The target was a CENP-V/GFA domain-containing protein from Herpotrichiellaceae, possibly a single domain of it, with the sequence: MIKGSCACGRVQYQTAAQPLGVSACHCGTCQKIAGSAFLVFADFPLEELQWTHQPPDLWKRSEIAERGFCKQCGSSMSMRYYEESDRIAMTLGTMELGGSGTAMPSIGAHIFLKEKAPWFVLPDDGAERWDEFSPRSKMSSSNGKQRDG

The starting design was a 92-residue minibinder: GIPVEDIERWIRYQKDPARARLRRRLRERRGRGPNVSDEEFIESVVERLARRFLERFRKRAPKEVTYEELFEYFEKEFLRALRRFLRRLERQ

In silico complex, binder last:
Amino acid sequence: MIKGSCACGRVQYQTAAQPLGVSACHCGTCQKIAGSAFLVFADFPLEELQWTHQPPDLWKRSEIAERGFCKQCGSSMSMRYYEESDRIAMTLGTMELGGSGTAMPSIGAHIFLKEKAPWFVLPDDGAERWDEFSPRSKMSSSNGKQRDG
Amino acid sequence: GIPVEDIERWIRYQKDPARARLRRRLRERRGRGPNVSDEEFIESVVERLARRFLERFRKRAPKEVTYEELFEYFEKEFLRALRRFLRRLERQ
């Protein structure tokens, strides 16, 4: 069982699934949300995600996606594209690590590198590098997937 | 205790995952995604579950209810709803 929470503990989640994939998103919106060079997401099947305490507040930049956050402490928690209604991305930084039987997640792809912060040097980490979405982020109906922001 | 409006907010956030769980089980049972009629049925199951959940907590003054207890009760009621849902799929 993977568990996660915001910085203040008000928003909490759990999942019995392992991540479908882990991506570092370098788009400008993710940079601003994170206050950093990128924001890392772990994708899960939505049916495997359970909000076990207060749920996040939602921010909708557009009509194609929603972003969850804790309004008390500001932690970015989640993102969903509505065209991928059966998937949810949880921010990796909110996930509790080192639990018994839990594998250590690693970044499999850097996406939206066309907008990479010029002050950040990408590590030689073996991850895939994509200018926009990776092909694996669309295992459902995500052909022609539009970007939120 | 948890205020009633926070319980109402909490149950609203359980709906989409619950729909996804029902869609997954329908897909496994029938080998196809839900059609319009299936989606209407799924919606009716989830809305009834949410309504019954709220009625339980509105009629009782929930002085010492924790989020853990809300989650446990929701999962118990979801599993009951899921069993009924699957039986109805077999009859169609």
């Amino acid at each position: 069982m993977i568990k996660g929470s915001c910085a203040c503990g008000r928003v909490q989640y759990q999942t019995a699934a392992q991540p479908l994939g882990v991506s570092a998103c370098h788009c400008g919106t993710c940079q601003k949300i994170a206050g950093s060079a990128f924001l890392v997401f772990a994708d899960f099947p939505l049916e495997e995600l359970q909000w076990t305490h207060q749920p996040p507040d939602l921010w909708k930049r557009s009509e194609i996606a929603e972003r969850g956050f804790c309004k008390q402490c500001g932690s970015s928690m989640s993102m969903r594209y509505y065209e991928e209604s059966d998937r949810i991305a949880m921010t990796l930084g909110t996930m509790e690590l080192g639990g018994s039987g839990t594998a250590m997640p690693s970044i499999g792809a850097h996406i939206f590198l066309k907008e990479k912060a010029p002050w950040f040097v990408l590590p030689d980490d073996g991850a895939e590098r994509w200018d926009e979405f990776s092909p694996r982020s669309k295992m459902s109906s995500s052909n022609g997937k539009q970007r939120d922001g | 205790g948890i205020p009633v409006e926070d319980i109402e907010r909490w149950i609203r956030y359980q709906k989409d995952p619950a729909r996804a769980r029902l869609r997954r089980r329908l897909r496994e049972r029938r080998g196809r995604g839900p059609n319009v009629s299936d989606e209407e049925f799924i919606e009716s199951v989830v809305e009834r579950l949410a309504r019954r959940f709220l009625e339980r907590f509105r009629k009782r003054a929930p002085k010492e209810v924790t989020y853990e207890e809300l989650f446990e009760y929701f999962e118990k009621e979801f599993l009951r709803a899921l069993r009924r849902f699957l039986r109805r799929l077999e009859r169609q």

The site ran along the target from Leu46 to Leu58, through a short acidic helix and a loop containing Trp51, Pro55 and Pro56, and also took in Arg80 and Asp86. Binder helix 1 spanned this surface, while helix 3 lay against target Gln50 and Thr52 to Gln54. All structures and outcomes here came from computation, so each verdict reflects a predicted interface and no measured affinity. In each round, a script edited the best design so far, called the parent sequence.

## Round 1: Y13N

Binder Tyr13, in helix 1, rested against target Trp51, Pro55, Pro56 and Leu58 and hydrogen-bonded to the Pro56 backbone. With Y13N, the design underperformed the parent sequence by a wide margin in silico. No reliable binding mode emerged, possibly because a polar amide was costly to bury against this largely nonpolar patch.

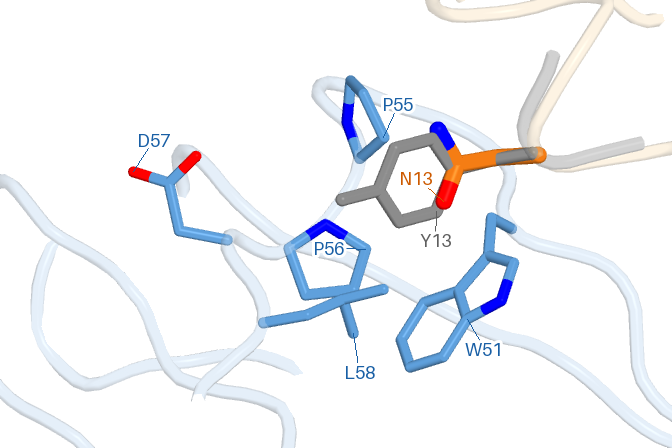
Y13N beside target Trp51, Pro55, Pro56 and Leu58, with the old side chain in gray, the new one in orange and target residues in blue. Throughout, dashed lines are the polar contacts of just the one model drawn; only those that persist from model to model count as bonds in the text.

## Round 2: Y13E, Q14F, R21E and F71W

Along with Tyr13, this round replaced binder Gln14, which grazed target Trp51, Arg21, which lay against target Glu47, and Phe71, which covered target Gln50 and Thr52. The combination underperformed severely in silico and could not be placed with confidence. New carboxylates near the prolines and Glu47 were plausible liabilities, but no single edit could be blamed.

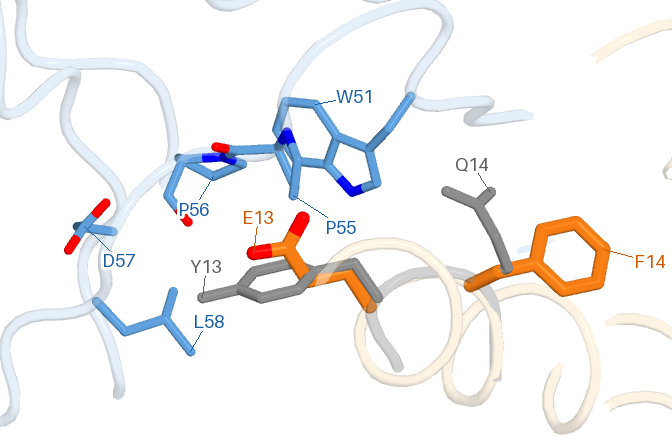
Y13E and Q14F overlaid on the parent's pose, near target Trp51 and Pro55 to Leu58.

## Round 3: R27T

Binder Arg27, further along helix 1, formed a salt bridge with target Asp86. In silico, R27T performed about as well as the parent sequence, which was kept. Threonine made no lasting contact with the target. The bridge was perhaps dispensable because binder Arg23 also paired with Asp86.

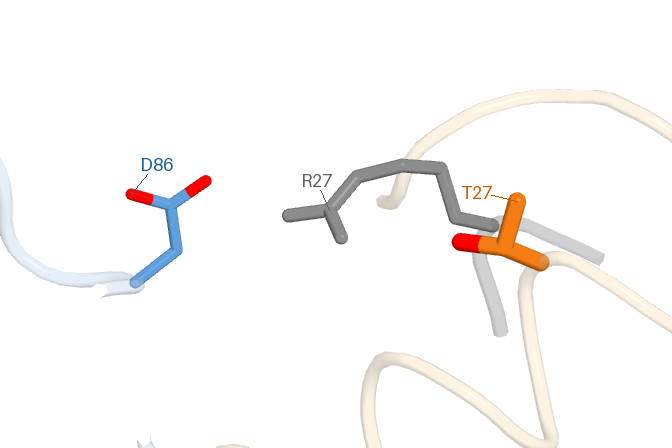
R27T and target Asp86.

## Round 4: A20N

The methyl group of binder Ala20, in helix 1, sat against target Leu46 and Glu47. A20N heavily underperformed in silico, and the prediction settled on no dependable pose. The helix probably approached too closely here to accommodate a larger, polar side chain.

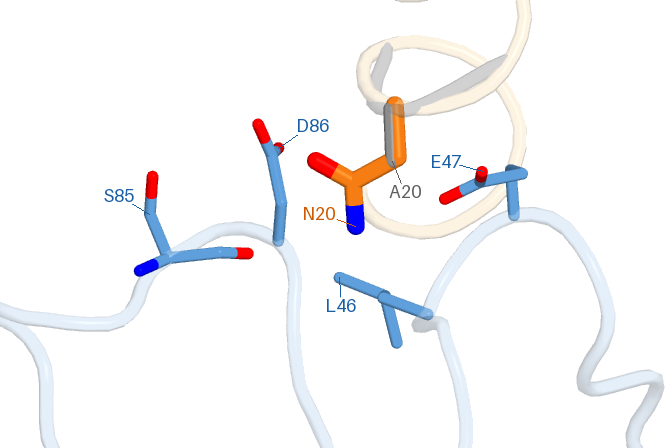
A20N overlaid on the parent's pose, with target Leu46, Glu47, Ser85 and Asp86.

## Round 5: R21Q

One residue along, binder Arg21 leaned on target Glu47. R21Q left performance essentially unchanged in silico and was not carried forward. Glutamine only brushed Glu47, suggesting that neither close contact nor positive charge was essential here.

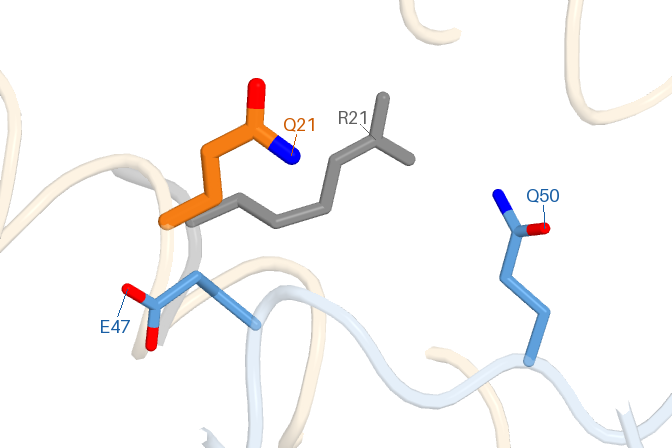
R21Q with target Glu47 and Gln50.

## Round 6: I2V

Binder Ile2 lay in the N-terminal loop and had no persistent contact with the target. I2V outperformed in silico and became the parent sequence. Valine also stayed clear of the target, but binder Trp10 now met target Pro55, and binder Glu68 lay against and hydrogen-bonded to target His53. The edit may have subtly reseated the helices, although the contacts did not show how.

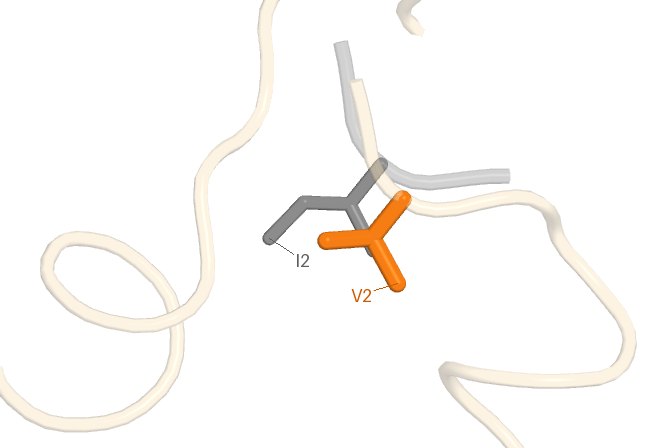
I2V, with no target residue near enough to be drawn.

## Round 7: R9E, A20L, E68Y and E75D

In helix 1, binder Arg9 hydrogen-bonded to the backbone of target Pro55 and Pro56 and formed a salt bridge with Asp57, while Ala20 faced target Leu46 and Glu47. In helix 3, Glu68 and Glu75 hydrogen-bonded to target His53 and Gln50, respectively. Together the edits underperformed drastically in silico, leaving no credible complex. Charge reversal beside Asp57 and crowding at position 20 were likely, though unseparated, causes.

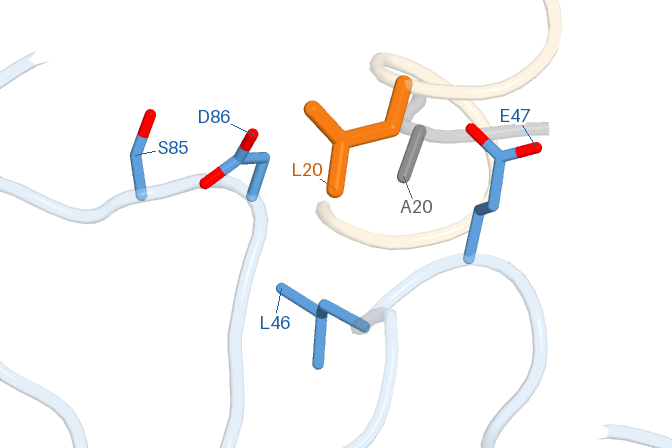
A20L with target Leu46, Glu47, Ser85 and Asp86.

## Round 8: A20R, E68R, F71H and E75V

This round replaced binder Ala20, next to target Leu46 and Glu47, and the helix 3 residues Glu68, Phe71 and Glu75, which engaged target His53, Thr52 and Gln50. The variant underperformed by a large margin in silico, and its placement was uncertain. A bulky residue at position 20 might have sufficed, so little could be concluded about helix 3.

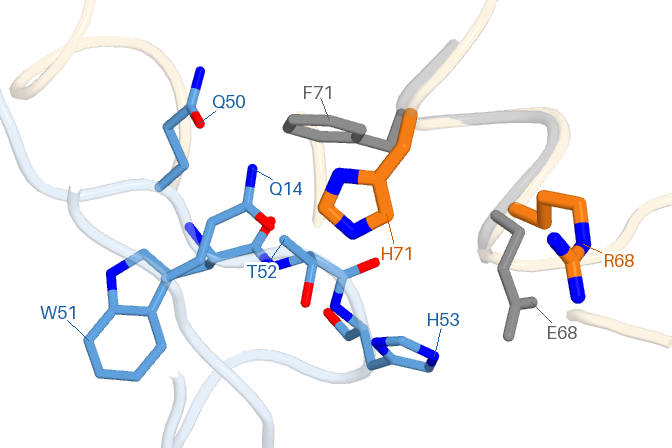
F71H and E68R overlaid on the parent's pose, near target Gln14 and Gln50 to His53.

## Round 9: R30K

Binder Arg30, late in helix 1, made no regular contact with the target. R30K was roughly level with the parent sequence in silico and was set aside. Lysine likewise stayed off the target, and keeping the charge at such a position presumably disturbed little.

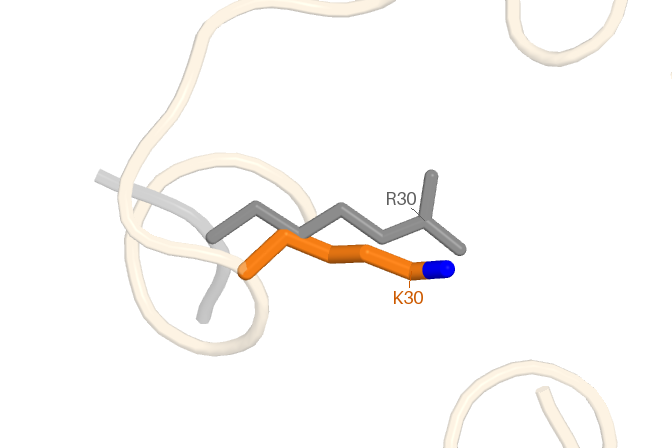
R30K, with no target residue within drawing range.

## Round 10: R9E, A20E, R21L and R24H

All these edits fell in helix 1, where Arg9 engaged target Pro55 to Asp57, Ala20 touched target Leu46 and Glu47, and Arg21 and Arg24 lay against Glu47. In silico the variant greatly underperformed, and no trustworthy pose was found. Removing arginines while adding glutamates probably set the helix against an acidic surface, though the individual effects were unresolved.

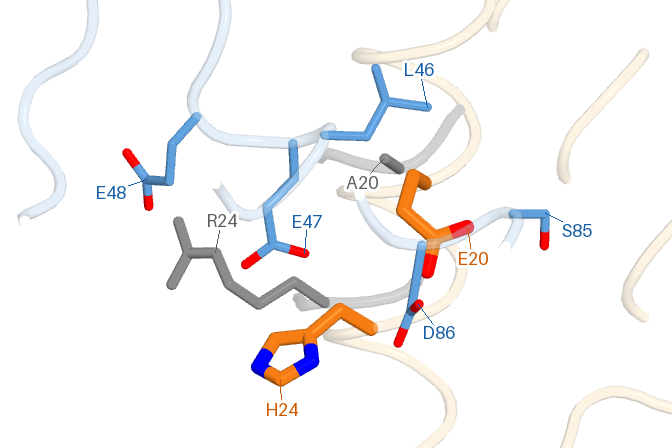
A20E and R24H with target Leu46 to Glu48, Ser85 and Asp86.

## Round 11: R9I

Here binder Arg9, the partner of target Asp57 and of the Pro55 and Pro56 backbone, was edited alone. R9I underperformed sharply in silico. Isoleucine held no stable contact, and binder Arg21 left target Glu47, although binder Gln14 gained a hydrogen bond to the target Trp51 backbone. A hydrocarbon side chain could neither donate hydrogen bonds to the proline carbonyls nor pair with Asp57, which probably explained the loss.

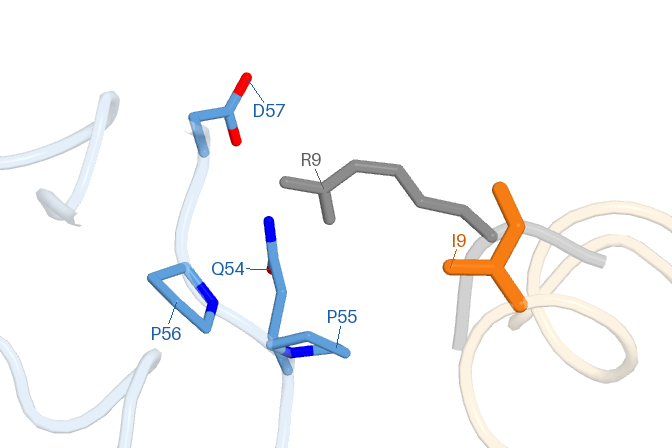
R9I with target Gln54 to Asp57.

## Round 12: F71Y

Binder Phe71, in helix 3, lay across target Gln50 and Thr52. Adding a hydroxyl through F71Y produced a design that underperformed in silico. Tyrosine kept Gln50 and hydrogen-bonded to the target Trp51 backbone, but the Thr52 contact disappeared, as did those between binder Glu68 and target His53. Satisfying the hydroxyl may have drawn helix 3 out of position.

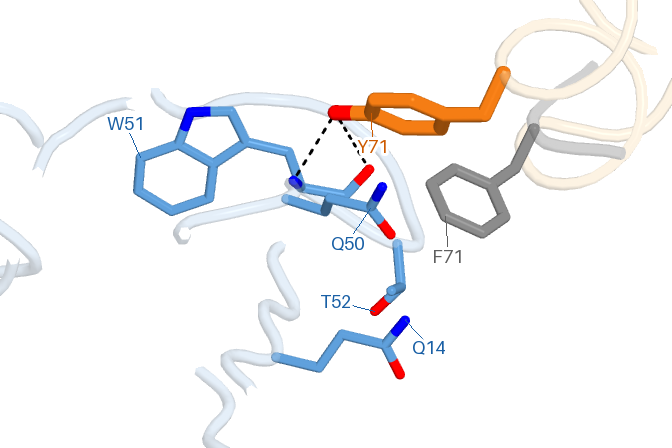
F71Y with target Gln14 and Gln50 to Thr52.

## Round 13: R9K, D16N, P17I and E75Q

Binder Arg9 held target Pro55 to Asp57, Asp16 formed a salt bridge with target Arg80, Pro17 lightly touched target Leu46, Glu47 and Leu49, and Glu75 hydrogen-bonded to target Gln50. This set underperformed the parent sequence in silico.

Lys9 kept the Asp57 bridge and touched Pro55 but lacked the backbone hydrogen bonds. Asn16 only skimmed Leu46 and Arg80, Gln75 disengaged, and binder Glu68 lost its hydrogen bond to target His53. These polar losses apparently outweighed the gains, which included Ile17 settling against Leu46 and Glu47 and binder Arg27 bridging to target Asp86.

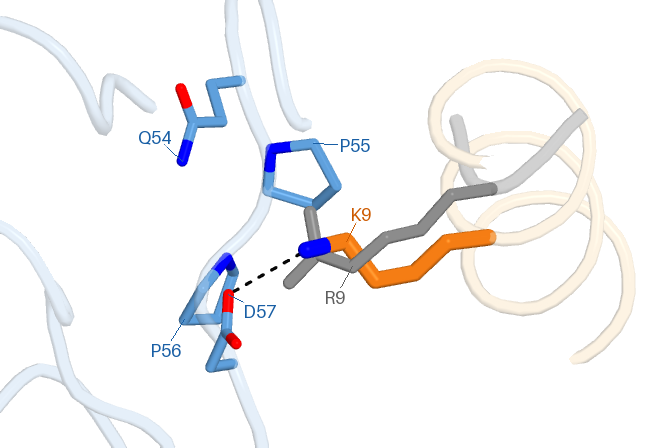
R9K with target Gln54 to Asp57.

## Round 14: F71S

F71S exchanged the binder ring covering target Gln50 and Thr52 for a small polar group. The result underperformed in silico. Serine only grazed target Trp51 and Thr52, and binder Glu68 and Glu75 lost their contacts with target His53 and Gln50, despite helix 1 gaining contacts at Trp51 and Pro55. Taken with F71Y, this suggested that helix 3 sat best with a nonpolar side chain here.

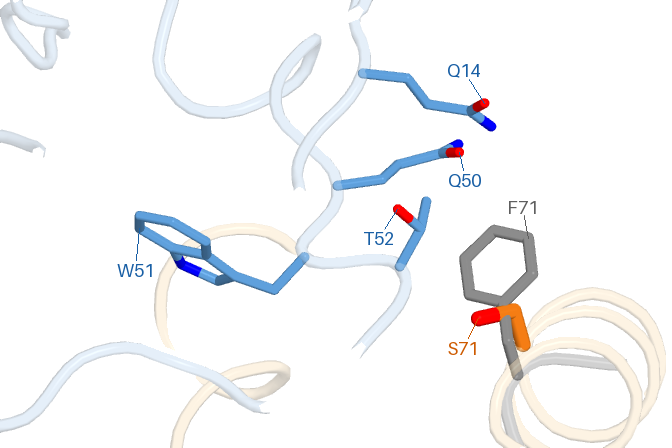
F71S with target Gln14 and Gln50 to Thr52.

## Round 15: Y13G

In the parent sequence, binder Tyr13 rested on target Pro55, Pro56 and Leu58 and hydrogen-bonded to the Pro56 backbone. Y13G outperformed it by a wide margin in silico and took its place.

Glycine made only glancing contact with target Trp51 and Pro55. Binder Asp6, however, now formed a salt bridge with target Arg10, lay against target Gln54 and hydrogen-bonded to it through its own backbone. Binder Trp10 lost its Pro55 contact, and Glu68 released target His53. Removing the ring probably let helix 1 settle differently against the loop, without burying a polar side chain as asparagine or glutamate would have.

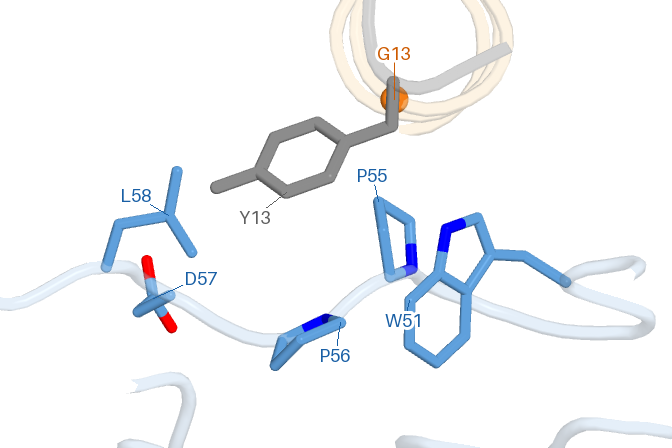
Y13G with target Trp51 and Pro55 to Leu58.

## Round 16: R23F

Binder Arg23, in helix 1, formed a salt bridge with target Asp86. In silico, R23F underperformed the parent sequence severely and yielded no convincing pose. Phenylalanine offered the carboxylate no partner and may also have crowded that loop. The contrast with R27T suggested that Arg23 mattered more than Arg27, though both the replacements and the parent sequences differed.

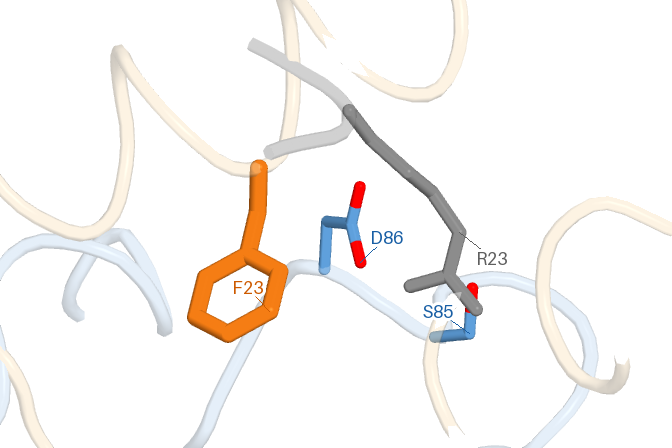
R23F overlaid on the parent's pose, with target Ser85 and Asp86.

## Round 17: R60K

Binder Arg60 belonged to helix 2 and had no sustained contact with the target. R60K underperformed heavily in silico. Lysine made no contact either, yet the binder shifted, separating its Asp6, Pro17 and Arg21 from target Arg10, Leu46 and Glu47, respectively. The contacts did not explain why so conservative an edit moved it.

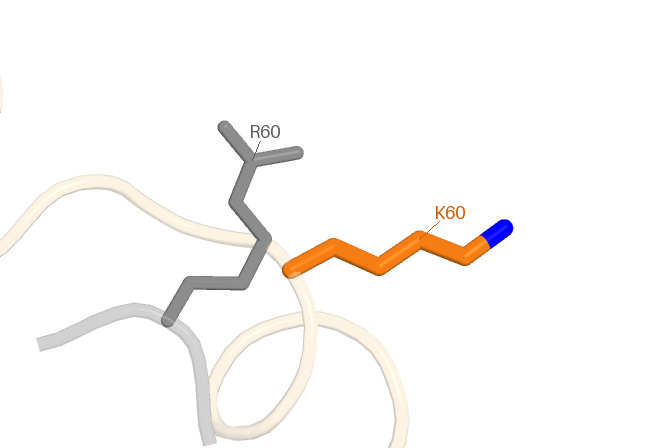
R60K with the two binders overlaid and no target residue near enough to be drawn.

## Round 18: V36P, F71L, R80E and L82A

Binder Phe71 lay against target Gln50, whereas binder Val36 in helix 2 and binder Arg80 and Leu82 in helix 3 did not engage the target. The combination outperformed the parent sequence in silico and was adopted. Leu71 reached both Gln50 and Thr52, while the other new residues stayed off the interface. Its flexible, nonpolar side chain may have fitted better, but the gain could not be assigned to any one edit.

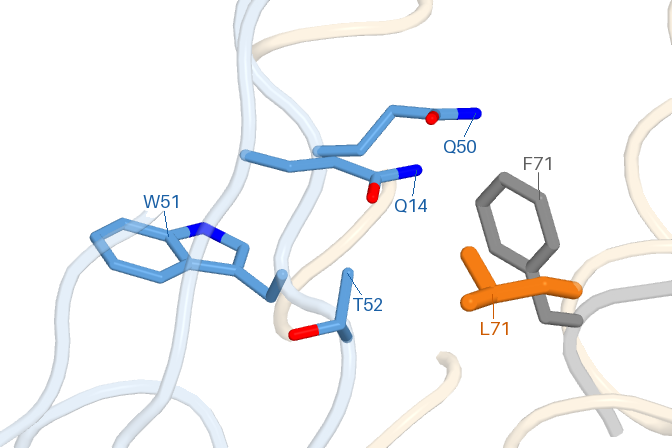
F71L with target Gln14 and Gln50 to Thr52.

## The final design and the target's preferences

The best design carried I2V, Y13G, V36P, F71L, R80E and L82A. It far outperformed the starting design in silico, and its interface was predicted with confidence. Its sequence was: GVPVEDIERWIRGQKDPARARLRRRLRERRGRGPNPSDEEFIESVVERLARRFLERFRKRAPKEVTYEELLEYFEKEFLEAARRFLRRLERQ

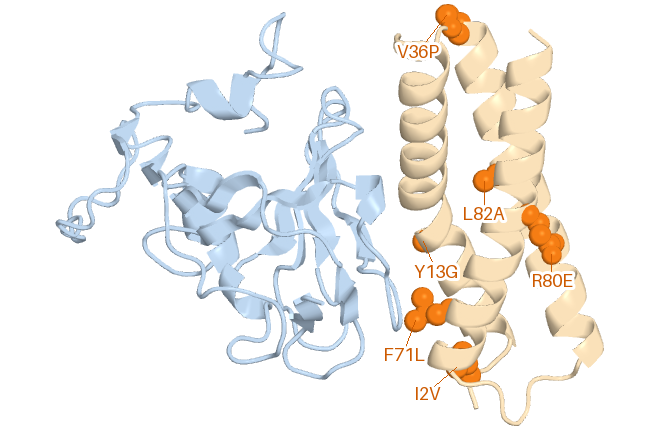
The final complex, with the target in pale blue, the binder in pale orange and side chains that differ from the start as orange spheres.

The predictions favored an interface carried by helix 1. Arginine suited binder position 9, where it paired with target Asp57 and hydrogen-bonded to Gln54 and the proline backbone, even with target Arg10 close by. Glycine was the best residue tried at position 13, and in the final model its backbone hydrogen-bonded to target Trp51. Alanine was preferred at position 20, against target Leu46 and Glu47. Further support, not tested by single edits, came from binder Asp6 at target Gln54, Trp10 at the Trp51 and His53 backbone, Asp16 at Arg80, Pro17 at Leu46, and Arg24 at Glu47 and Glu48. On helix 3, the models favored a nonpolar leucine or phenylalanine at position 71, over target Gln50 and Thr52, with binder Tyr67 meeting target His53 and Gln54.

Binder positions 21, 27 and 30 tolerated the single polar replacements tried, but the predictions favored keeping Arg23, although its salt bridge was absent from the final model, and Arg60, despite its lack of target contact. They argued against removing Arg9, placing asparagine at position 13, enlarging Ala20 or giving position 71 a hydroxyl and, less directly, against adding acidic side chains opposite target Glu47 and Asp57.